# Fitting a nanobody to a mixed polar and hydrophobic site on a HigB toxin

A surface that mixes oily side chains, charges and exposed backbone poses a problem of balance: a binder has to cover the hydrophobic parts without stranding polar groups that were previously satisfied by water. The target here, a bacterial HigB family toxin from a type II toxin-antitoxin system, presented such a surface. The binder was a nanobody.

Target sequence: MRVISKKPLREYWGKRPDTKSALEHWWKVTRKARWRNFADVRQSFGSADQRFGWTIFNIGGNKCRLVAKIDHLRGRVYVHRVMTHGEYDRGDWLRE

Starting nanobody: QVQLVESGGGLVQAGDSLRLSCAASGRISSDYAMAWFRQAPGKEREFVAAIIEEMGFRYYADSVRGRFTISKDNAKNTVNLRMNSLKSEDTAIYYCAAVRPSPGFKVNRPKSYDYWGQGTQVTVSS

Backbone model:
Amino acid sequence: MRVISKKPLREYWGKRPDTKSALEHWWKVTRKARWRNFADVRQSFGSADQRFGWTIFNIGGNKCRLVAKIDHLRGRVYVHRVMTHGEYDRGDWLRE
Amino acid sequence: QVQLVESGGGLVQAGDSLRLSCAASGRISSDYAMAWFRQAPGKEREFVAAIIEEMGFRYYADSVRGRFTISKDNAKNTVNLRMNSLKSEDTAIYYCAAVRPSPGFKVNRPKSYDYWGQGTQVTVSS
């Protein structure tokens, strides 16, 4: 998959250095993967979830959440936001 | 199809409390977003509060945070807005809205909502 972009990951681990290894692992696995559907996503990341057309990844157990939009046809992953578990649970990612 | 009917509006004094209710008919599930919007004369419709019960998400406009409380009664298919410490600036027609969220949904955007009630007038006198 083409990841668009790595910038939200770098910005997040700049603030939370303990997340860097897990976020780089997600990036490397995702970049080499070909996800034709959500079942393929779960083969790579078993705890992945879908909500309102977003795909949610649990990074490093509970270190952070990554919210992305996946274009399976074009093989692209658009990173929307990397956030804490608390930020995700408040639903901040659904606000304008 | 979903129909929404607001109730509980009226004339109150500044500092008073009021409870609005929105009765939903038809198929509403816990993954629906339910919201209150308001419109004062000559102004655009503005976001007040929203709830997505399945996610446990509750949202408030900054102007009402700490004064208003949104809740949902799934058994009665109703959404309530408890309004405390009312101000003259809260004077508006209050609308209930609902949608099953989809990609591009934004909780505080009126265009995200498919179903709308007729509105209930709230008037706060000083």
């Amino acid at each position: 998959m083409r990841v668009i972009s790595k910038k939200p990951l770098r910005e997040y681990w700049g603030k939370r250095p303990d997340t860097k290894s897990a976020l780089e692992h997600w990036w490397k696995v995702t970049r080499k993967a070909r996800w034709r559907n959500f079942a393929d996503v779960r083969q790579s990341f078993g705890s992945a979830d879908q909500r309102f057309g977003w795909t949610i990844f649990n990074i490093g157990g509970n270190k952070c959440r990554l919210v992305a939009k996946i274009d399976h046809l074009r093989g692209r992953v658009y990173v929307h936001r990397v956030m804490t578990h608390g930020e995700y649970d408040r639903g901040d990612w659904l606000r304008e | 199809q979903v129909q929404l009917v607001e109730s509980g509006g009226g004339l109150v004094q500044a500092g008073d409390s009021l409870r609005l209710s929105c009765a939903a008919s038809g198929r509403i599930s816990s993954d629906y977003a339910m919201a209150w919007f308001r419109q004062a004369p000559g102004k655009e419709r503005e976001f007040v509060a929203a709830i997505i019960e399945e996610m446990g998400f509750r949202y408030y406009a900054d102007s009402v945070r700490g004064r208003f409380t949104i809740s949902k009664d799934n058994a009665k298919n109703t959404v309530n807005l408890r309004m405390n410490s009312l101000k003259s600036e809260d004077t508006a027609i209050y609308y209930c809205a609902a949608v099953r969220p989809s990609p591009g949904f934004k909780v505080n955007r009126p265009k995200s909502y498919d179903y709308w009630g007729q509105g209930t007038q709230v008037t706060v006198s000083s």

Numbering runs sequentially along each chain and follows no antibody scheme. All structures and binding effects came from prediction, and none from laboratory measurement. Each mutant was built from, and compared with, the best design so far, called the reference. Edits always refer to the nanobody.

## E54T

E54T, in CDR2, left the modelled interaction about as strong as before. Glu54 had formed a salt bridge with target Arg51, which threonine only grazed. The ion pair therefore seemed dispensable.

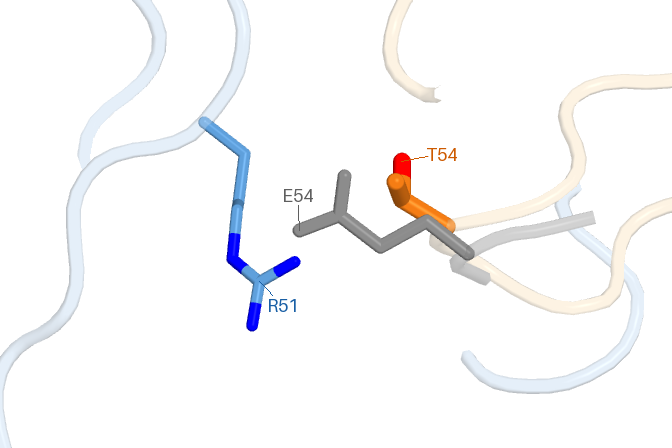
E54T beside target Arg51, with the old side chain in gray, the new one in orange and target residues in blue. Each close-up shows one of several predicted models, with close polar atoms joined by dashes; the discussion ignores those that don't recur across predictions.

## N108D

The CDR3 mutant N108D scored level with the reference. Asn108 had hydrogen-bonded to the backbone of target Glu96, whereas aspartate made only glancing contact with Arg95 and Glu96. That bond apparently contributed little.

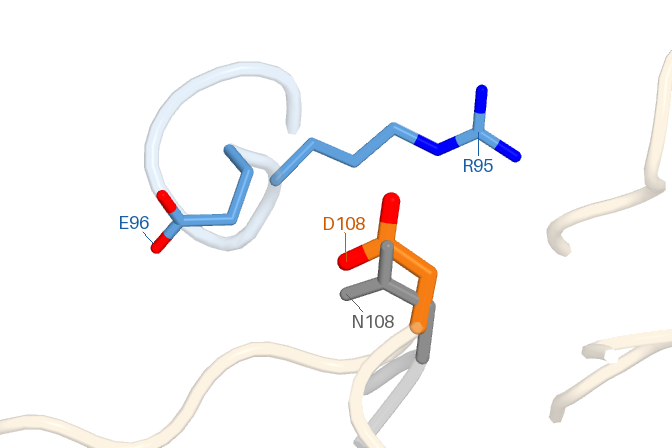
N108D near target Arg95 and Glu96.

## F57T

F57T, in CDR2, made no appreciable difference to predicted stability. Phe57 had covered target Asp89, Arg90, Gly91, Trp93 and Leu94, while threonine packed against Arg90 alone. New CDR3 contacts with target Lys69 and Leu94 may have compensated.

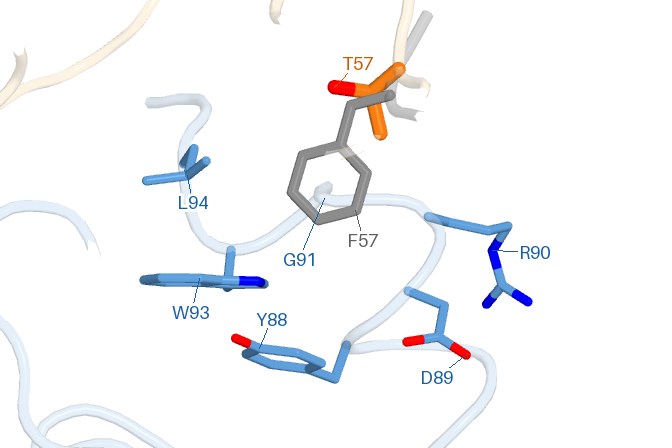
F57T against target Tyr88, Asp89, Arg90, Gly91, Trp93 and Leu94.

## R109K

With R109K in CDR3, the modelled interaction held steady. Lysine kept the positive charge and reproduced both the packing and the salt bridge with target Glu96.

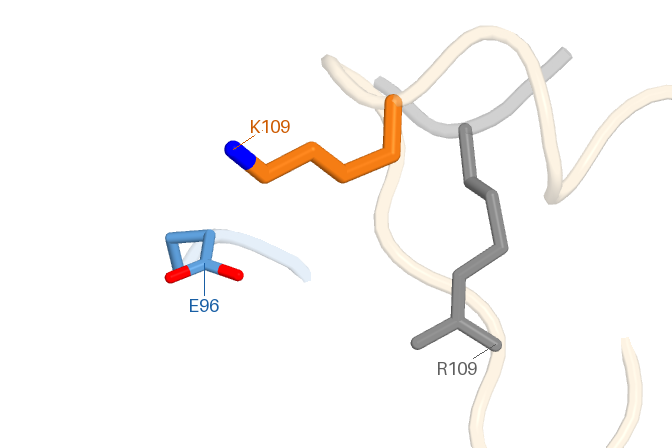
R109K beside target Glu96.

## I52K

The CDR2 edit I52K was predicted to destabilize the complex severely. Ile52 had lain at the fringe of target Phe52 and Leu94. The mutant could not be placed reliably, so any explanation is tentative, but a long, charged side chain is a poor match for such hydrophobic neighbors.

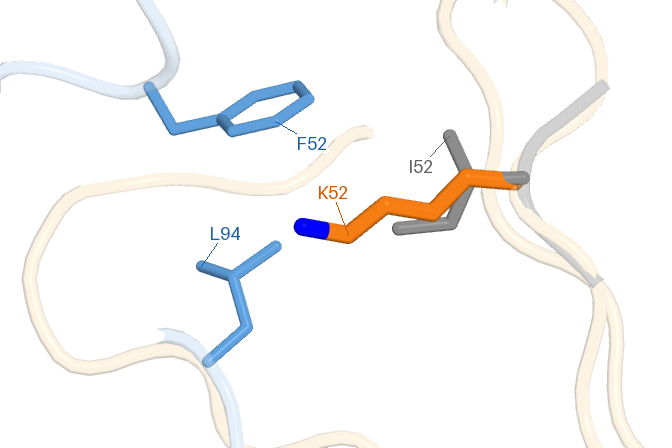
I52K near target Phe52 and Leu94, with the mutant superposed on the reference pose.

## R109N

R109N scored neither above nor below the reference to any real degree. Asparagine still packed against target Glu96 and replaced the salt bridge with a hydrogen bond, suggesting that a neutral polar partner was enough.

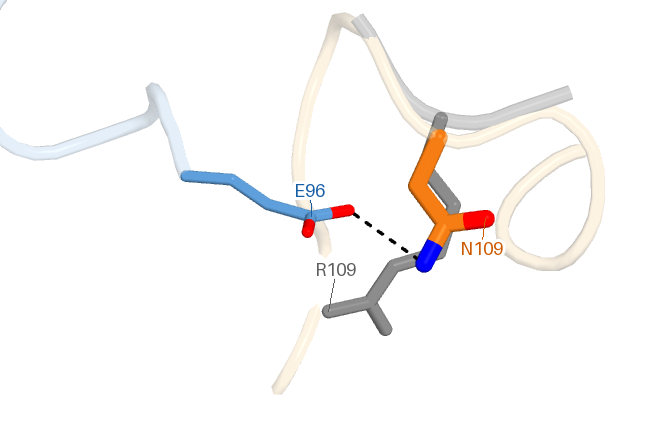
R109N beside target Glu96.

## G104N

Predicted stability was essentially unchanged by G104N in CDR3. Gly104 had only skimmed target Lys69, and asparagine found no lasting partner.

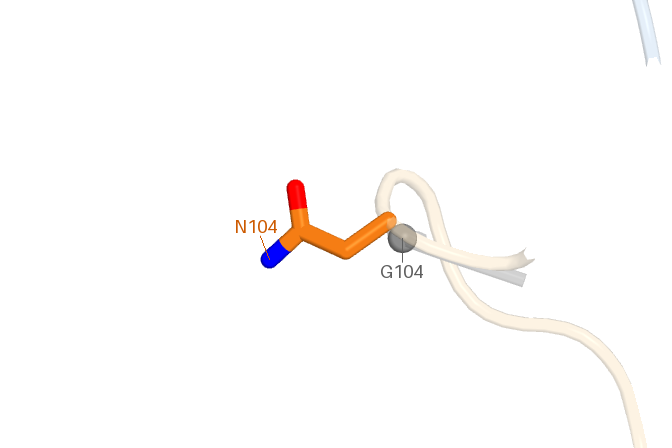
G104N, with no target residue close enough to be drawn.

## M55Y

The modelled interaction got weaker with M55Y in CDR2. Met55 had rested against target Arg51 and Phe52, but the mutant's binding orientation was uncertain. A rigid ring may not have fitted where flexible methionine did.

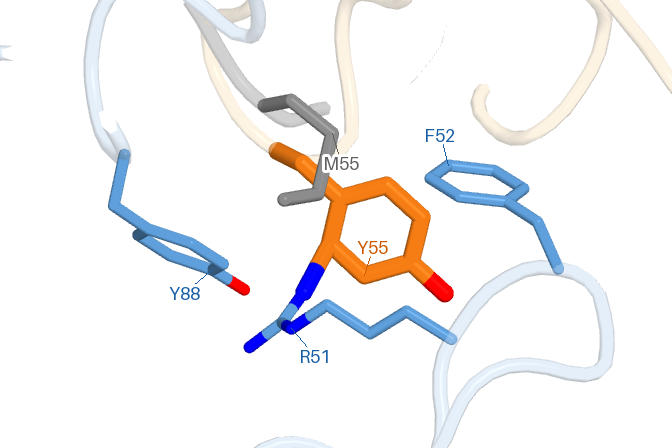
M55Y near target Arg51, Phe52 and Tyr88.

## F57W

F57W was predicted to stabilize the complex. Tryptophan retained phenylalanine's packing from target Asp89 to Leu94 and added a hydrogen bond to the Asp89 backbone. An indole offers a donor NH as well as a broad face, which may explain its advantage when phenylalanine and threonine had fared alike. In CDR3, Pro103 and Phe105 also gained contact with target Trp54 and Leu94, respectively. This mutant became the reference.

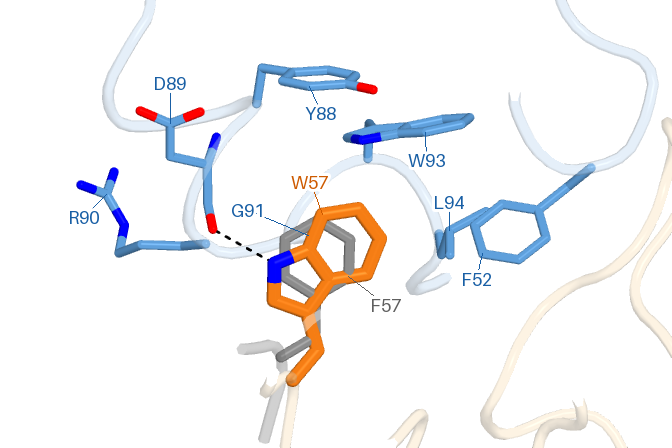
F57W against target Phe52, Tyr88, Asp89, Arg90, Gly91, Trp93 and Leu94.

## K106F

With K106F in CDR3, the modelled interaction got much stronger. Lys106 had touched target Glu96 and hydrogen-bonded to the Trp93 backbone, but it also sat near the like charge of Arg81. Phenylalanine instead packed against target Trp54, His80, Leu94, Arg95 and Glu96, and the neighboring Phe105 gained a backbone hydrogen bond to Trp54. Covering this partly aromatic patch and removing the repulsion probably outweighed the lost lysine bond. The edit was carried forward.

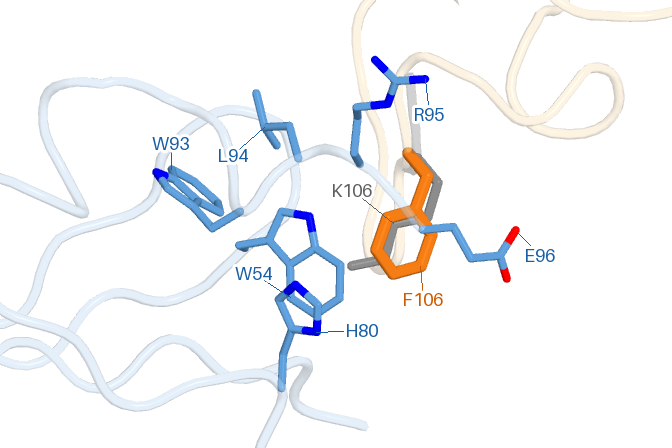
K106F among target Trp54, His80, Trp93, Leu94, Arg95 and Glu96, with the previous binder superposed on the mutant's pose.

## W57S/G104H

The double mutant W57S/G104H scored far below the reference. Serine merely brushed target Arg90, giving up tryptophan's broad packing and hydrogen bond. His104 packed against target Lys69, which glycine had only grazed, but Pro103 lost that contact and Phe105 lost its bond to Trp54. Either edit, or both, could have been responsible.

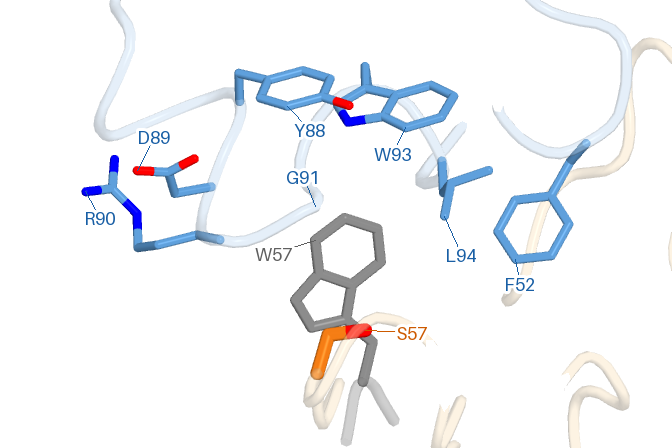
The W57S edit beside target Phe52, Tyr88, Asp89, Arg90, Gly91, Trp93 and Leu94.

## A33V/S112N

Together, A33V in CDR1 and S112N in CDR3 were predicted to stabilize the complex greatly. Neither position held a steady contact with the target before or after, and Tyr59 lost its packing against target Leu94, so the contacts did not explain the gain. Better support for the binding loops was one possibility, though neither edit was tested alone. Both entered the reference.

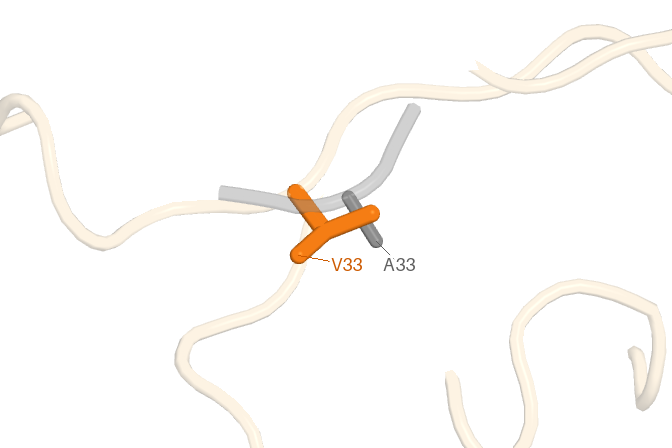
The A33V edit, with no target residue close enough to be drawn.

## I52F

I52F made the modelled interaction much weaker. Isoleucine had by then come to pack against target Phe52, and phenylalanine reached Leu94 as well. However, both Phe105 and Phe106 lost their contacts with target Trp54, and Tyr59 no longer packed against Arg95. Taken with I52K, this suggested a space too confined for a longer or bulkier side chain.

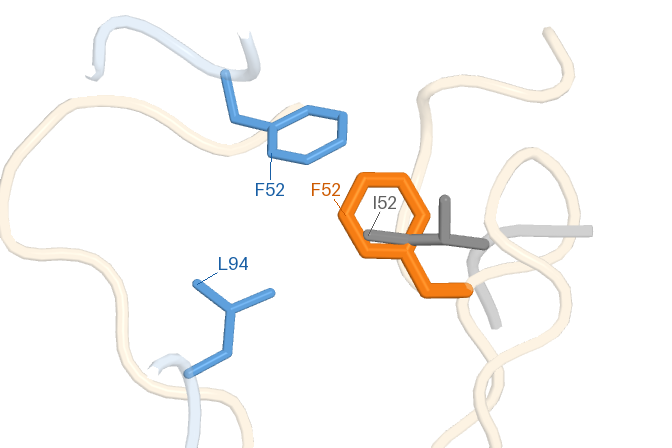
I52F beside target Phe52 and Leu94.

## W57F/F106L

W57F/F106L scored below the reference. Phe57 lacked tryptophan's bond to target Asp89 and its packing against Phe52 and Trp93. Leu106 kept contact with target Leu94, Arg95 and Glu96 but did not reach Trp54 or His80. Both smaller side chains covered less surface, although their separate costs remained unknown.

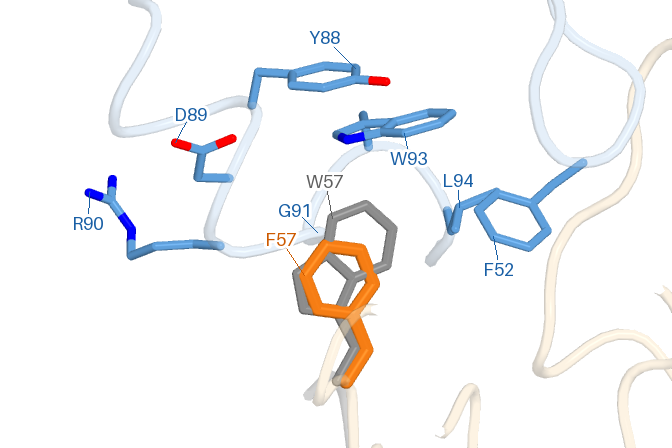
The W57F edit against target Phe52, Tyr88, Asp89, Arg90, Gly91, Trp93 and Leu94.

## S102R

The CDR3 edit S102R had no clear effect on predicted stability. Like serine, arginine made only marginal contact with target Phe52 and Gly53, and its charge found no partner on the target.

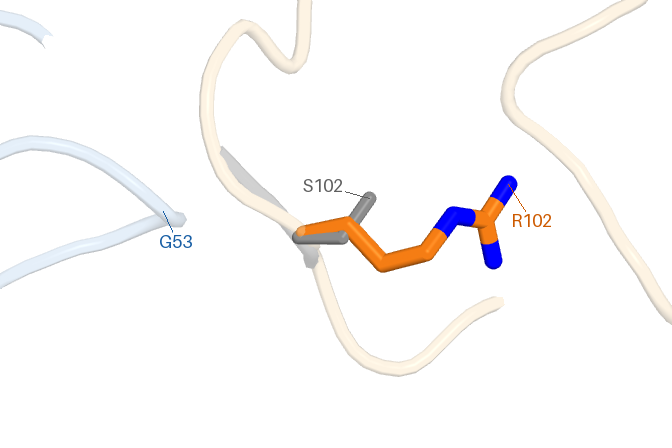
S102R near target Gly53.

## P101D

P101D, in CDR3, was predicted to destabilize the complex sharply. Pro101 had packed against target Phe52, whereas aspartate hydrogen-bonded to the Gly53 backbone. Gly104 also bonded to Gly53 and Phe105 shifted onto Phe52, while CDR3 lost packing against target Lys69, Leu94 and Arg95. The new bonds apparently could not replace proline's nonpolar surface and its restraint on the loop.

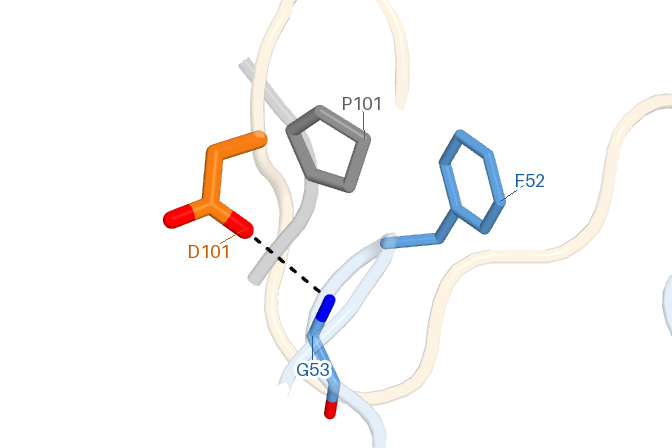
P101D beside target Phe52 and Gly53.

## E54Q/P103Y

The modelled interaction got far weaker with E54Q/P103Y. Position 54 in CDR2 remained peripheral, while Tyr103 in CDR3 extended proline's contact with target Lys69 to Ile70. Meanwhile, Phe105 lost its packing against target Leu94, and Tyr59 against Arg95. The earlier tolerance of E54T made the loss of proline the likelier cause, but the edits were not separated.

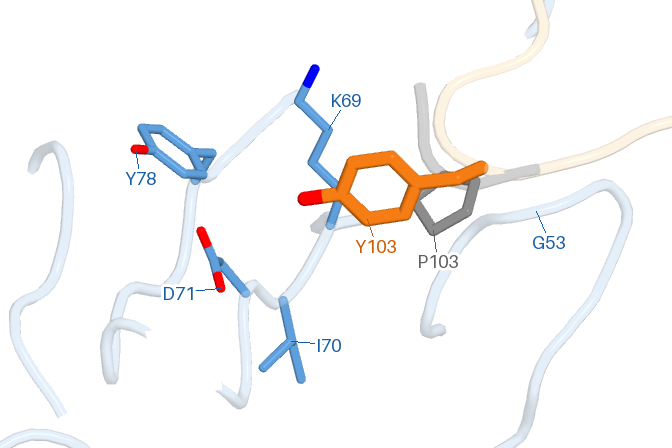
The P103Y edit near target Gly53, Lys69, Ile70, Asp71 and Tyr78.

## The resulting design

The best design carried A33V/F57W/K106F/S112N. It scored far above the starting nanobody, and its interface was predicted with confidence.

Final nanobody: QVQLVESGGGLVQAGDSLRLSCAASGRISSDYVMAWFRQAPGKEREFVAAIIEEMGWRYYADSVRGRFTISKDNAKNTVNLRMNSLKSEDTAIYYCAAVRPSPGFFVNRPKNYDYWGQGTQVTVSS

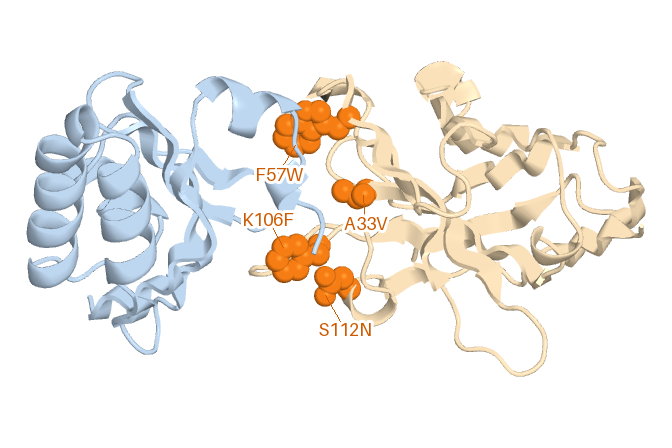
The final complex, with the target in pale blue, the binder in pale orange and the side chains that differ from the start as orange spheres.

## What this target wants from a binder

The predictions favored large aromatic side chains at two binder positions, flanking target Leu94. Position 57 did best with tryptophan, which covered the stretch from target Asp89 to Leu94 and bonded to its backbone. Position 106 did best with phenylalanine, which reached target Trp54 and His80. Val33 and Asn112 were favored as a pair, for reasons the contacts did not reveal.

Around target Phe52, the models favored keeping the nonpolar Ile52, Met55 and Pro101, and less certainly Pro103 beside target Lys69. Binder Tyr59, Tyr60, Phe105 and Val107 supplied hydrogen bonds involving backbone groups, though these positions were never varied. Target Glu96 accepted either a cationic or a neutral polar partner at position 109, and single edits at 54, 102, 104 and 108 changed little.

The changes to avoid, on these predictions, were added charge or bulk at 52, tyrosine at 55, aspartate at 101 and a return to lysine at 106, near target Arg81. A new contact was of little predicted value when it came with lost packing elsewhere in the binding loops.